# Nanobody design against 16 kDa phloem protein 1

The target was 16 kDa phloem protein 1 from Brassicaceae. Its site was a face of strands and loops, with hydrophobic Ile73, Phe87, Val118 and Leu122 among charged residues such as Asp69, Lys71 and Glu90.

Target sequence: MAVGILEVSLISGKGLKRSDFLGKIDPYVEIQYKGQTRKSSVAKEDGGRNPTWNDKLKWRAEFPGSGADYKLIVKVMDHDTFSSDDFIGEATVHVKELLEMGVEKGTAELRPTKYNIVDSDLSFVGELLIGVSYSLLQDRGMDGEQFGGWKHSQVD

Starting nanobody (VHH) sequence: QVQLVESGGGLVQAGGSLRLSCAASGLTVSDYALGWFRQAPGKEREFVAAILVSGITYYADSVKGRFTISRDNSKNTQYLQMNSLKPEDTAVYYCAAVDVSPSSYGSREDYWGQGTQVTVSS

A model of the two together, with the target as the first chain:
Amino acid sequence: MAVGILEVSLISGKGLKRSDFLGKIDPYVEIQYKGQTRKSSVAKEDGGRNPTWNDKLKWRAEFPGSGADYKLIVKVMDHDTFSSDDFIGEATVHVKELLEMGVEKGTAELRPTKYNIVDSDLSFVGELLIGVSYSLLQDRGMDGEQFGGWKHSQVD
Amino acid sequence: QVQLVESGGGLVQAGGSLRLSCAASGLTVSDYALGWFRQAPGKEREFVAAILVSGITYYADSVKGRFTISRDNSKNTQYLQMNSLKPEDTAVYYCAAVDVSPSSYGSREDYWGQGTQVTVSS
Repeated sequence: MAVGILEVSLISGKGLKRSDFLGKIDPYVEIQYKGQTRKSSVAKEDGGRNPTWNDKLKWRAEFPGSGADYKLIVKVMDHDTFSSDDFIGEATVHVKELLEMGVEKGTAELRPTKYNIVDSDLSFVGELLIGVSYSLLQDRGMDGEQFGGWKHSQVD
Repeated sequence: QVQLVESGGGLVQAGGSLRLSCAASGLTVSDYALGWFRQAPGKEREFVAAILVSGITYYADSVKGRFTISRDNSKNTQYLQMNSLKPEDTAVYYCAAVDVSPSSYGSREDYWGQGTQVTVSS
């Protein structure tokens, strides 16, 4: 079992739309990996349909980890100050091969790639530009150091 | 190659129930957004139900409370449980799987079953 940092670069979105909504959206992204959720900032610019976030979100990642499922569930949400936030769409990023390479080589990355977003009726509702990297944490033999105490960025 | 095969359709009286199955090969159902669509004679195909990769489910208003979509990853199969059936539910039902992985080509890829007939008699 190896331990490292899985980092998502949430760069931008394009063509985001919310079914049955005529106004501006304030999009943000929730990303879940193995039951742990991280949130991006809220994009508050004009319209919000082509947001730029440039946020980095991090998880501690074990490989092999629990279970066989190595994917990021990426949800785009529309923030509303006065009511519940609304779902815009969902994308999926598979990271198993990234983790395999990262453990073997010490680091690995998927360069920024476009991911389709599907709405509740399976229609295409835009895309996200997402990069992913993995960095293996220090080996266990160096000066008796152990993995511990390091925290993912959980600040929302 | 991807293949989706529906089964479980047939003739049923109003108020009855049917369970449709959609067995997949060439893809892993847990990695796809899954759904059911239907088409009655002379009408356009319409959305019925979806289950996203996250496991969240959605339904057309006309079927809410009566239909339930689910998936069984161990059998690589999705299901549509249809209760309290009405004559207006009569249609050919199609299962679908939508690839939500990288969109390098700027388009989505859809996979469809051949369809199964559901007929609800009054």

Numbering is sequential along each chain, with no antibody scheme applied. All structures and binding effects here were computed, and only experiments could confirm them. Each candidate was compared with its parent, the best design up to that point.

## The CDR2 and CDR3 contacts

Swapping Ser54 to Lys and Ser103 to Gly was strongly disfavored by the calculation. In the parent, Ser54 hydrogen-bonded to the target's Glu90, and Ser103 paired backbones with target Lys114. The candidate could not be placed reliably on the target, so its contacts offered no explanation.

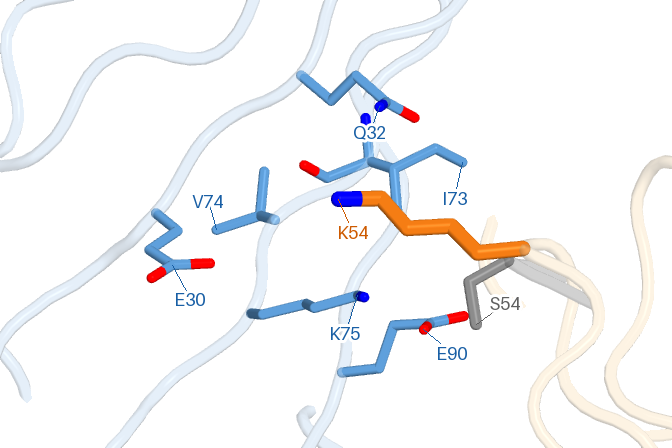
Ser54 to Lys, overlaid on the parent's pose near target Ile73, Lys75 and Glu90, with the old side chain gray, the new one orange and target residues blue. Only one of the repeated predictions is pictured each time, with dashes for its possible hydrogen bonds; the text follows the consensus of the predictions, so the two can differ.

Leu52 to Phe with Val100 to Ile left the prediction essentially unchanged. The ring kept leucine's contacts with target Phe87 and Glu90 and reached Val118, Ser120 and Leu122, while Ile100 added backbone pairing with target Thr92. Broader contact brought no net gain, and the parent stayed.

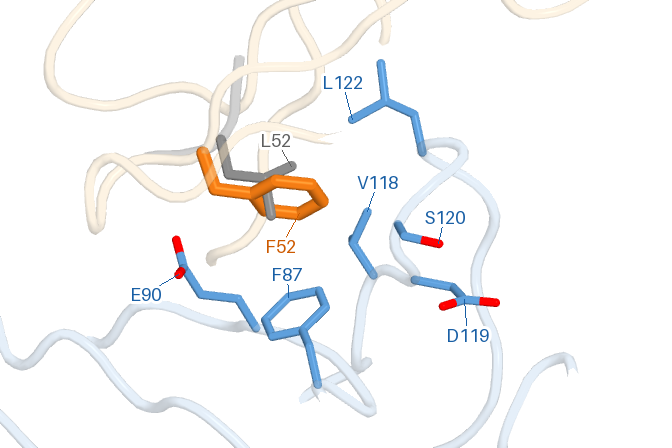
Leu52 to Phe among target Phe87, Glu90, Val118 and Leu122.

The calculation favored Pro102 to Ser together with Glu109 to Lys, and this candidate became the parent. Proline had rested against target Thr113 and Tyr115, whereas serine paired backbones with Asn116. Unlike proline, serine has a backbone NH to donate, which may have helped CDR3 lie along that strand. Position 109 made no lasting target contact either way, though a charge effect remained possible.

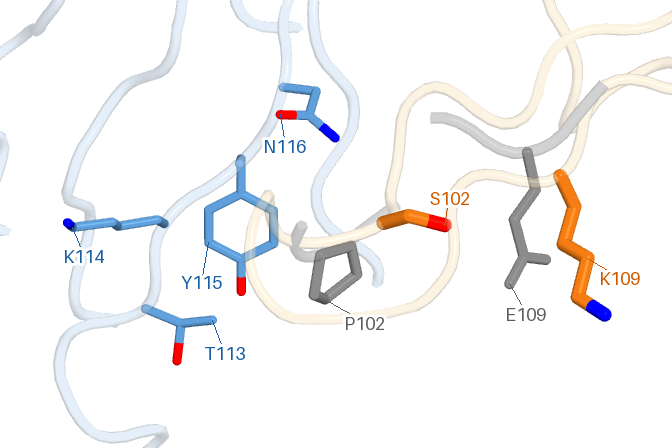
Pro102 to Ser and Glu109 to Lys, shown with target Thr113, Lys114, Tyr115 and Asn116.

A candidate carrying Ser54 to Arg and Ser101 to Asn was heavily disfavored. Arginine still touched target Ile73, but lost the hydrogen bonds to Glu90 and brought positive charge near Lys75, both plausible costs. Asn101 lay against target His94, which serine had only grazed.

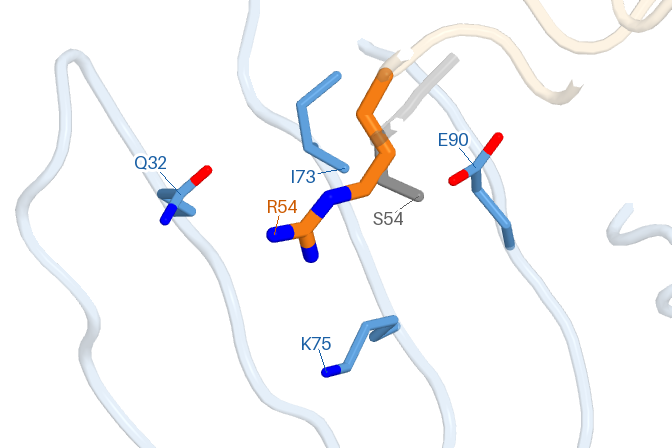
Ser54 to Arg near target Gln32, Ile73, Lys75 and Glu90.

Asp31 to Gly in CDR1, combined with Val100 to Tyr, was also strongly disfavored. Glycine gave up the salt bridge to target Lys71 and the contact with His94. Tyrosine hydrogen-bonded to target Glu90 and reached Phe124, but lost the backbone pairing that Val100 made with Thr92 in this parent. The added bulk apparently could not offset these losses.

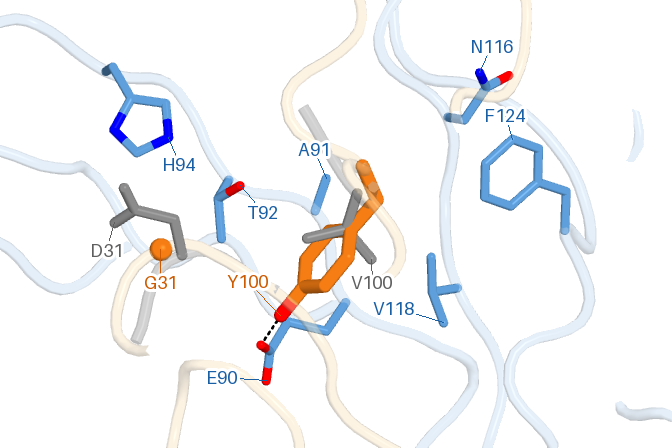
Val100 to Tyr and Asp31 to Gly, with target Glu90, Thr92, His94 and Phe124.

With Ser54 to Leu and Ser104 to Gly, the design was disfavored. Leucine lay against target Gln32, Ile73 and Lys75 and kept the backbone bond to Glu90, but had no hydroxyl for the side-chain bond. Gly104 dropped a hydrogen bond to target Glu127. Either missing hydroxyl could have mattered.

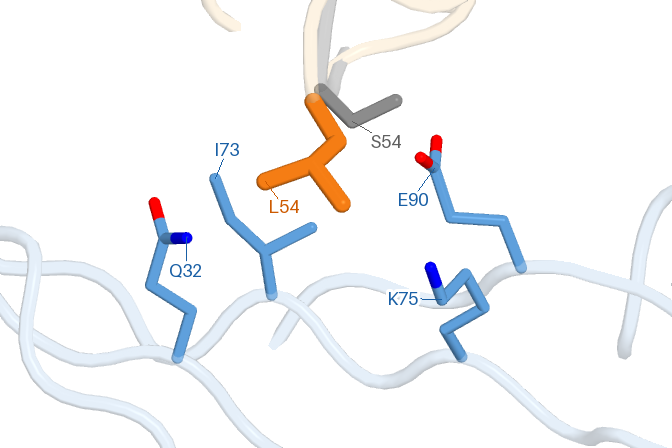
Ser54 to Leu beside target Gln32, Ile73, Lys75 and Glu90.

The swaps Leu52 to Ala and Ser54 to Gly were disfavored by a wide margin. Ala52 no longer reached target Phe87, Gly54 only brushed Ile73, and neither held on to Glu90. The smaller residues probably left CDR2 with too little grip.

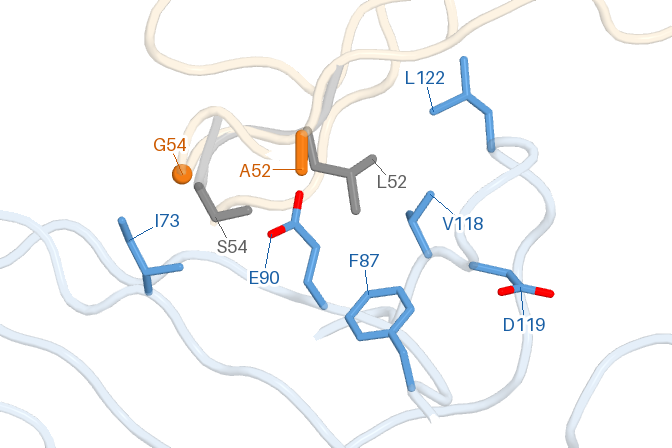
Leu52 to Ala and Ser54 to Gly, with target Ile73, Phe87 and Glu90.

Pairing Leu52 to Val with Ser102 to Arg was sharply disfavored by the calculation. Valine touched target Glu90 but, like alanine, fell short of Phe87. Arg102 lost the backbone pairing with target Asn116 and made only glancing contact, suggesting that a long side chain fitted poorly along that strand.

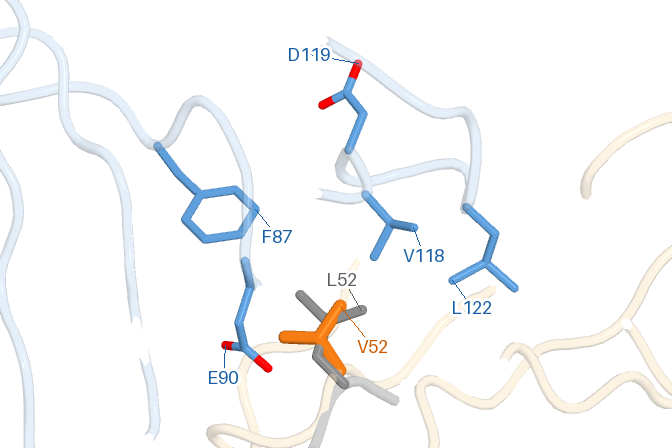
Leu52 to Val near target Phe87, Glu90 and Val118.

## The CDR1 side and its neighbors

Ala33 to Lys plus Tyr105 to Trp came out strongly disfavored. In the parent, Ala33 had just grazed target Val118 and Leu122, and Tyr105 had grazed Lys114. No reliable complex emerged, so crowding a charged lysine against hydrophobic residues was only a possible cause.

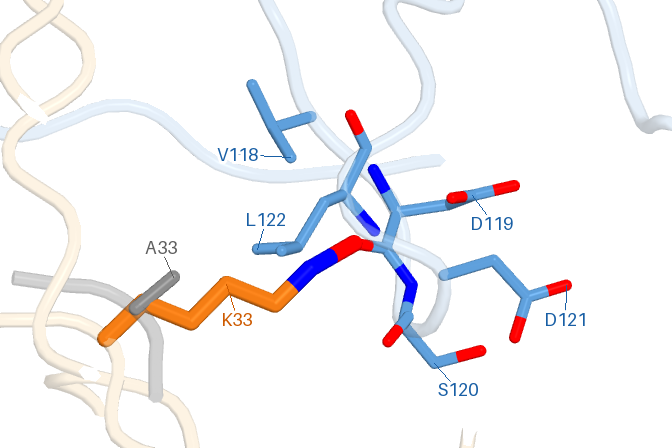
Ala33 to Lys by the target stretch from Val118 to Leu122.

For Asp31 to Lys with Leu34 to Trp, the result was heavily disfavored. Lys31 kept contact with target His94 but could not form the salt bridge to Lys71, and the binder's Ser30 lost its bond to Lys71 too. Trp34, like leucine, scarcely met target Leu122, though its bulk may have disturbed the nanobody's core.

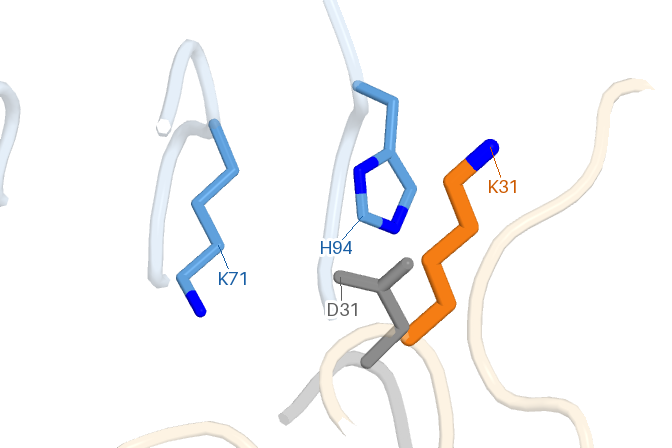
Asp31 to Lys with target Lys71 and His94.

The calculation strongly disfavored Val53 to Gln together with Ser101 to Gln. The glutamines hydrogen-bonded to target Thr92 and His94, respectively. However, valine's packing against target Lys71 and Ile73 disappeared, as did the salt bridge from the binder's Asp31. The new polar contacts seemed a poor trade.

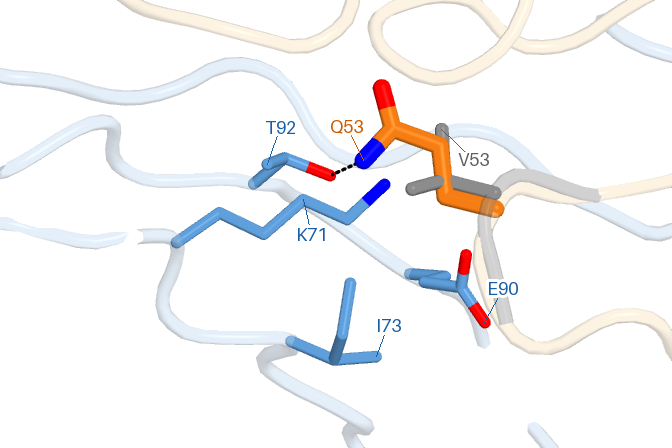
Val53 to Gln among target Lys71, Ile73, Glu90 and Thr92.

## The Ser120 loop and flanking strands

Tyr58 to Asn with Ser103 to Thr was favored, and both swaps passed into the new parent. Tyrosine had lain against target Phe87 and Ser120, whereas the shorter asparagine hydrogen-bonded to Ser120's backbone and side chain. Threonine, with its extra methyl group, settled against target Thr113 and Tyr115, where serine had made little contact in the parent. Either change could have supplied the gain.

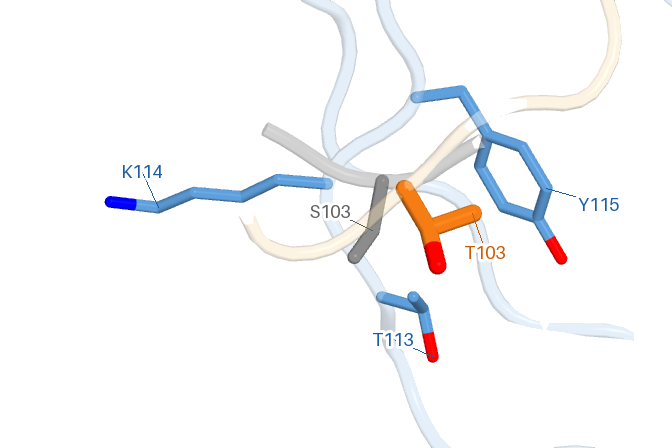
Ser103 to Thr beside target Thr113, Lys114 and Tyr115.

Combining Leu52 to Phe with Val53 to Ala made no appreciable difference to the calculation, so neither was kept. The ring again spread onto target Val118 and Leu122. Alanine retained target Ile73 and the backbone bond to Glu90 but lost Thr92. A gain and a loss may have cancelled, or both swaps may have mattered little.

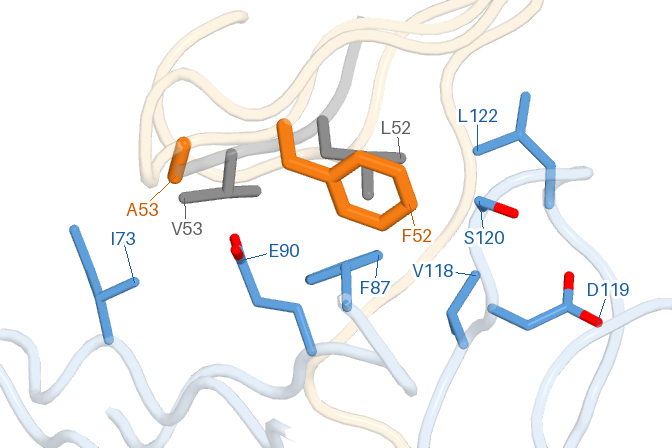
Leu52 to Phe and Val53 to Ala, with target Ile73, Phe87, Glu90 and Leu122.

Val100 to Leu and Ser101 to Asp were jointly disfavored. Leucine kept target Val118 and reached Glu90 and Ala91 but, like tyrosine, lost the backbone pairing with Thr92. Valine and isoleucine, which both made that pairing, branch near the backbone and tend to suit strands. Asp101 gained contact with target His94, while the binder's Asn58 lost its bond to the Ser120 backbone.

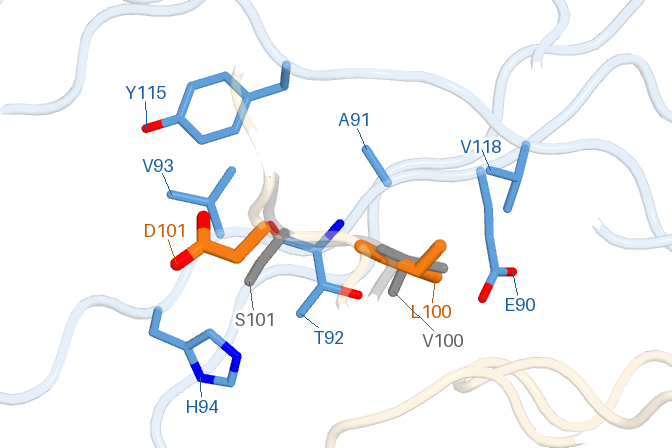
Val100 to Leu and Ser101 to Asp, near target Ala91, Thr92, His94 and Val118.

## The Asp69 and Lys71 edge

A candidate with Asp31 to Tyr and Gly35 to Val was disfavored by the calculation. Tyrosine lay across target Asp69, Lys71 and His94 and bonded to the Tyr70 backbone, but the salt bridge was gone. Val35 met target Leu122, while the binder's Phe37 and Phe47 lost Leu122 and Asp121, respectively, suggesting that valine displaced that loop.

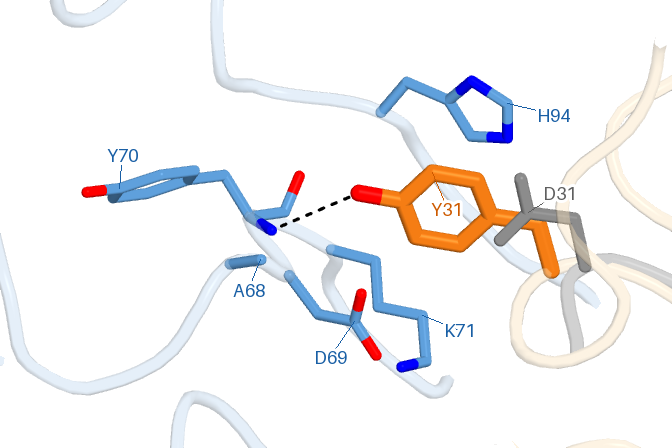
Asp31 to Tyr beside target Asp69, Tyr70, Lys71 and His94.

Asp31 to Gln together with Leu52 to Phe was favored, and both were kept. Aspartate had attracted target Lys71 but sat near the like-charged Asp69. Neutral glutamine hydrogen-bonded to both, plausibly relieving repulsion while still holding Lys71. Phe52 extended leucine's contacts to target Val118, Asp119 and Leu122. Its earlier neutral pairings pointed toward glutamine as the source of the gain, but neither swap was tested alone.

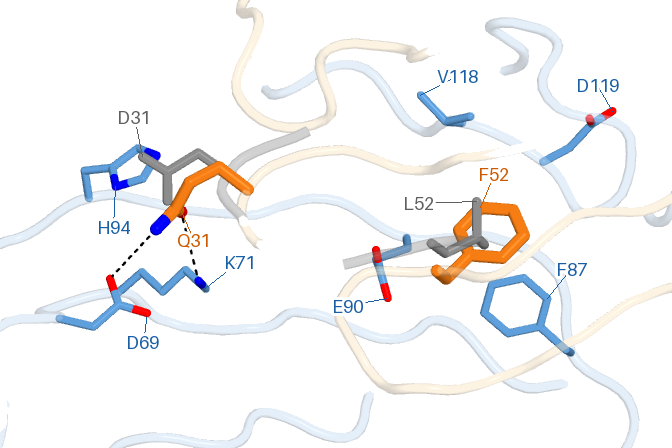
Leu52 to Phe and Asp31 to Gln, with target Asp69, Lys71, Phe87 and Val118.

## What the predictions favor

That candidate was the best overall, strongly favored over the start and with a confidently predicted interface. It carried Gln31, Phe52, Asn58, Ser102, Thr103 and Lys109.

Final sequence: QVQLVESGGGLVQAGGSLRLSCAASGLTVSQYALGWFRQAPGKEREFVAAIFVSGITNYADSVKGRFTISRDNSKNTQYLQMNSLKPEDTAVYYCAAVDVSSTSYGSRKDYWGQGTQVTVSS

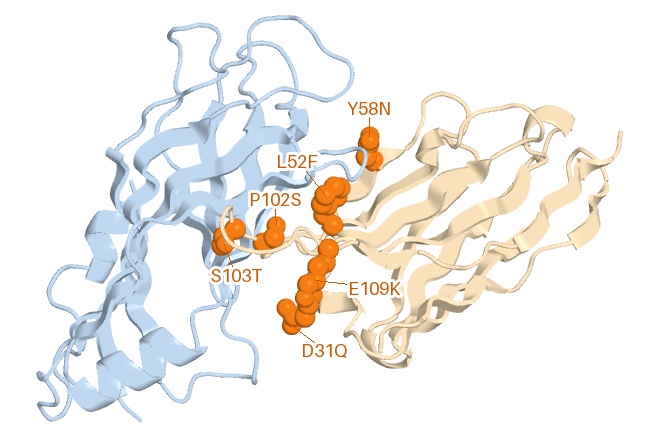
The final complex, with the target pale blue, the nanobody pale orange and side chains that differ from the start as orange spheres.

Because swaps came in pairs, single-position preferences remain inferences. The predictions favor a hydrophobic center: Phe or Leu at binder position 52, long enough to reach target Phe87, a small nonpolar residue at 53 against Ile73, and Phe37, Phe47 and Val98 around Leu122. Around that center they favor neutral hydrogen-bonding side chains, with Gln31 spanning target Asp69 and Lys71, Ser54 on Glu90 and Asn58 at Ser120. In CDR3, they favor Val or Ile at 100 and Ser at 102 for backbone pairing with target Thr92 and Asn116, with Thr103 against Thr113 and Tyr115.

The changes to avoid, on these predictions, are shortening residue 52, replacing Ser54, enlarging residues 33 to 35 or 101, putting Arg at 102, and leaving residue 31 without a polar bond to target Lys71.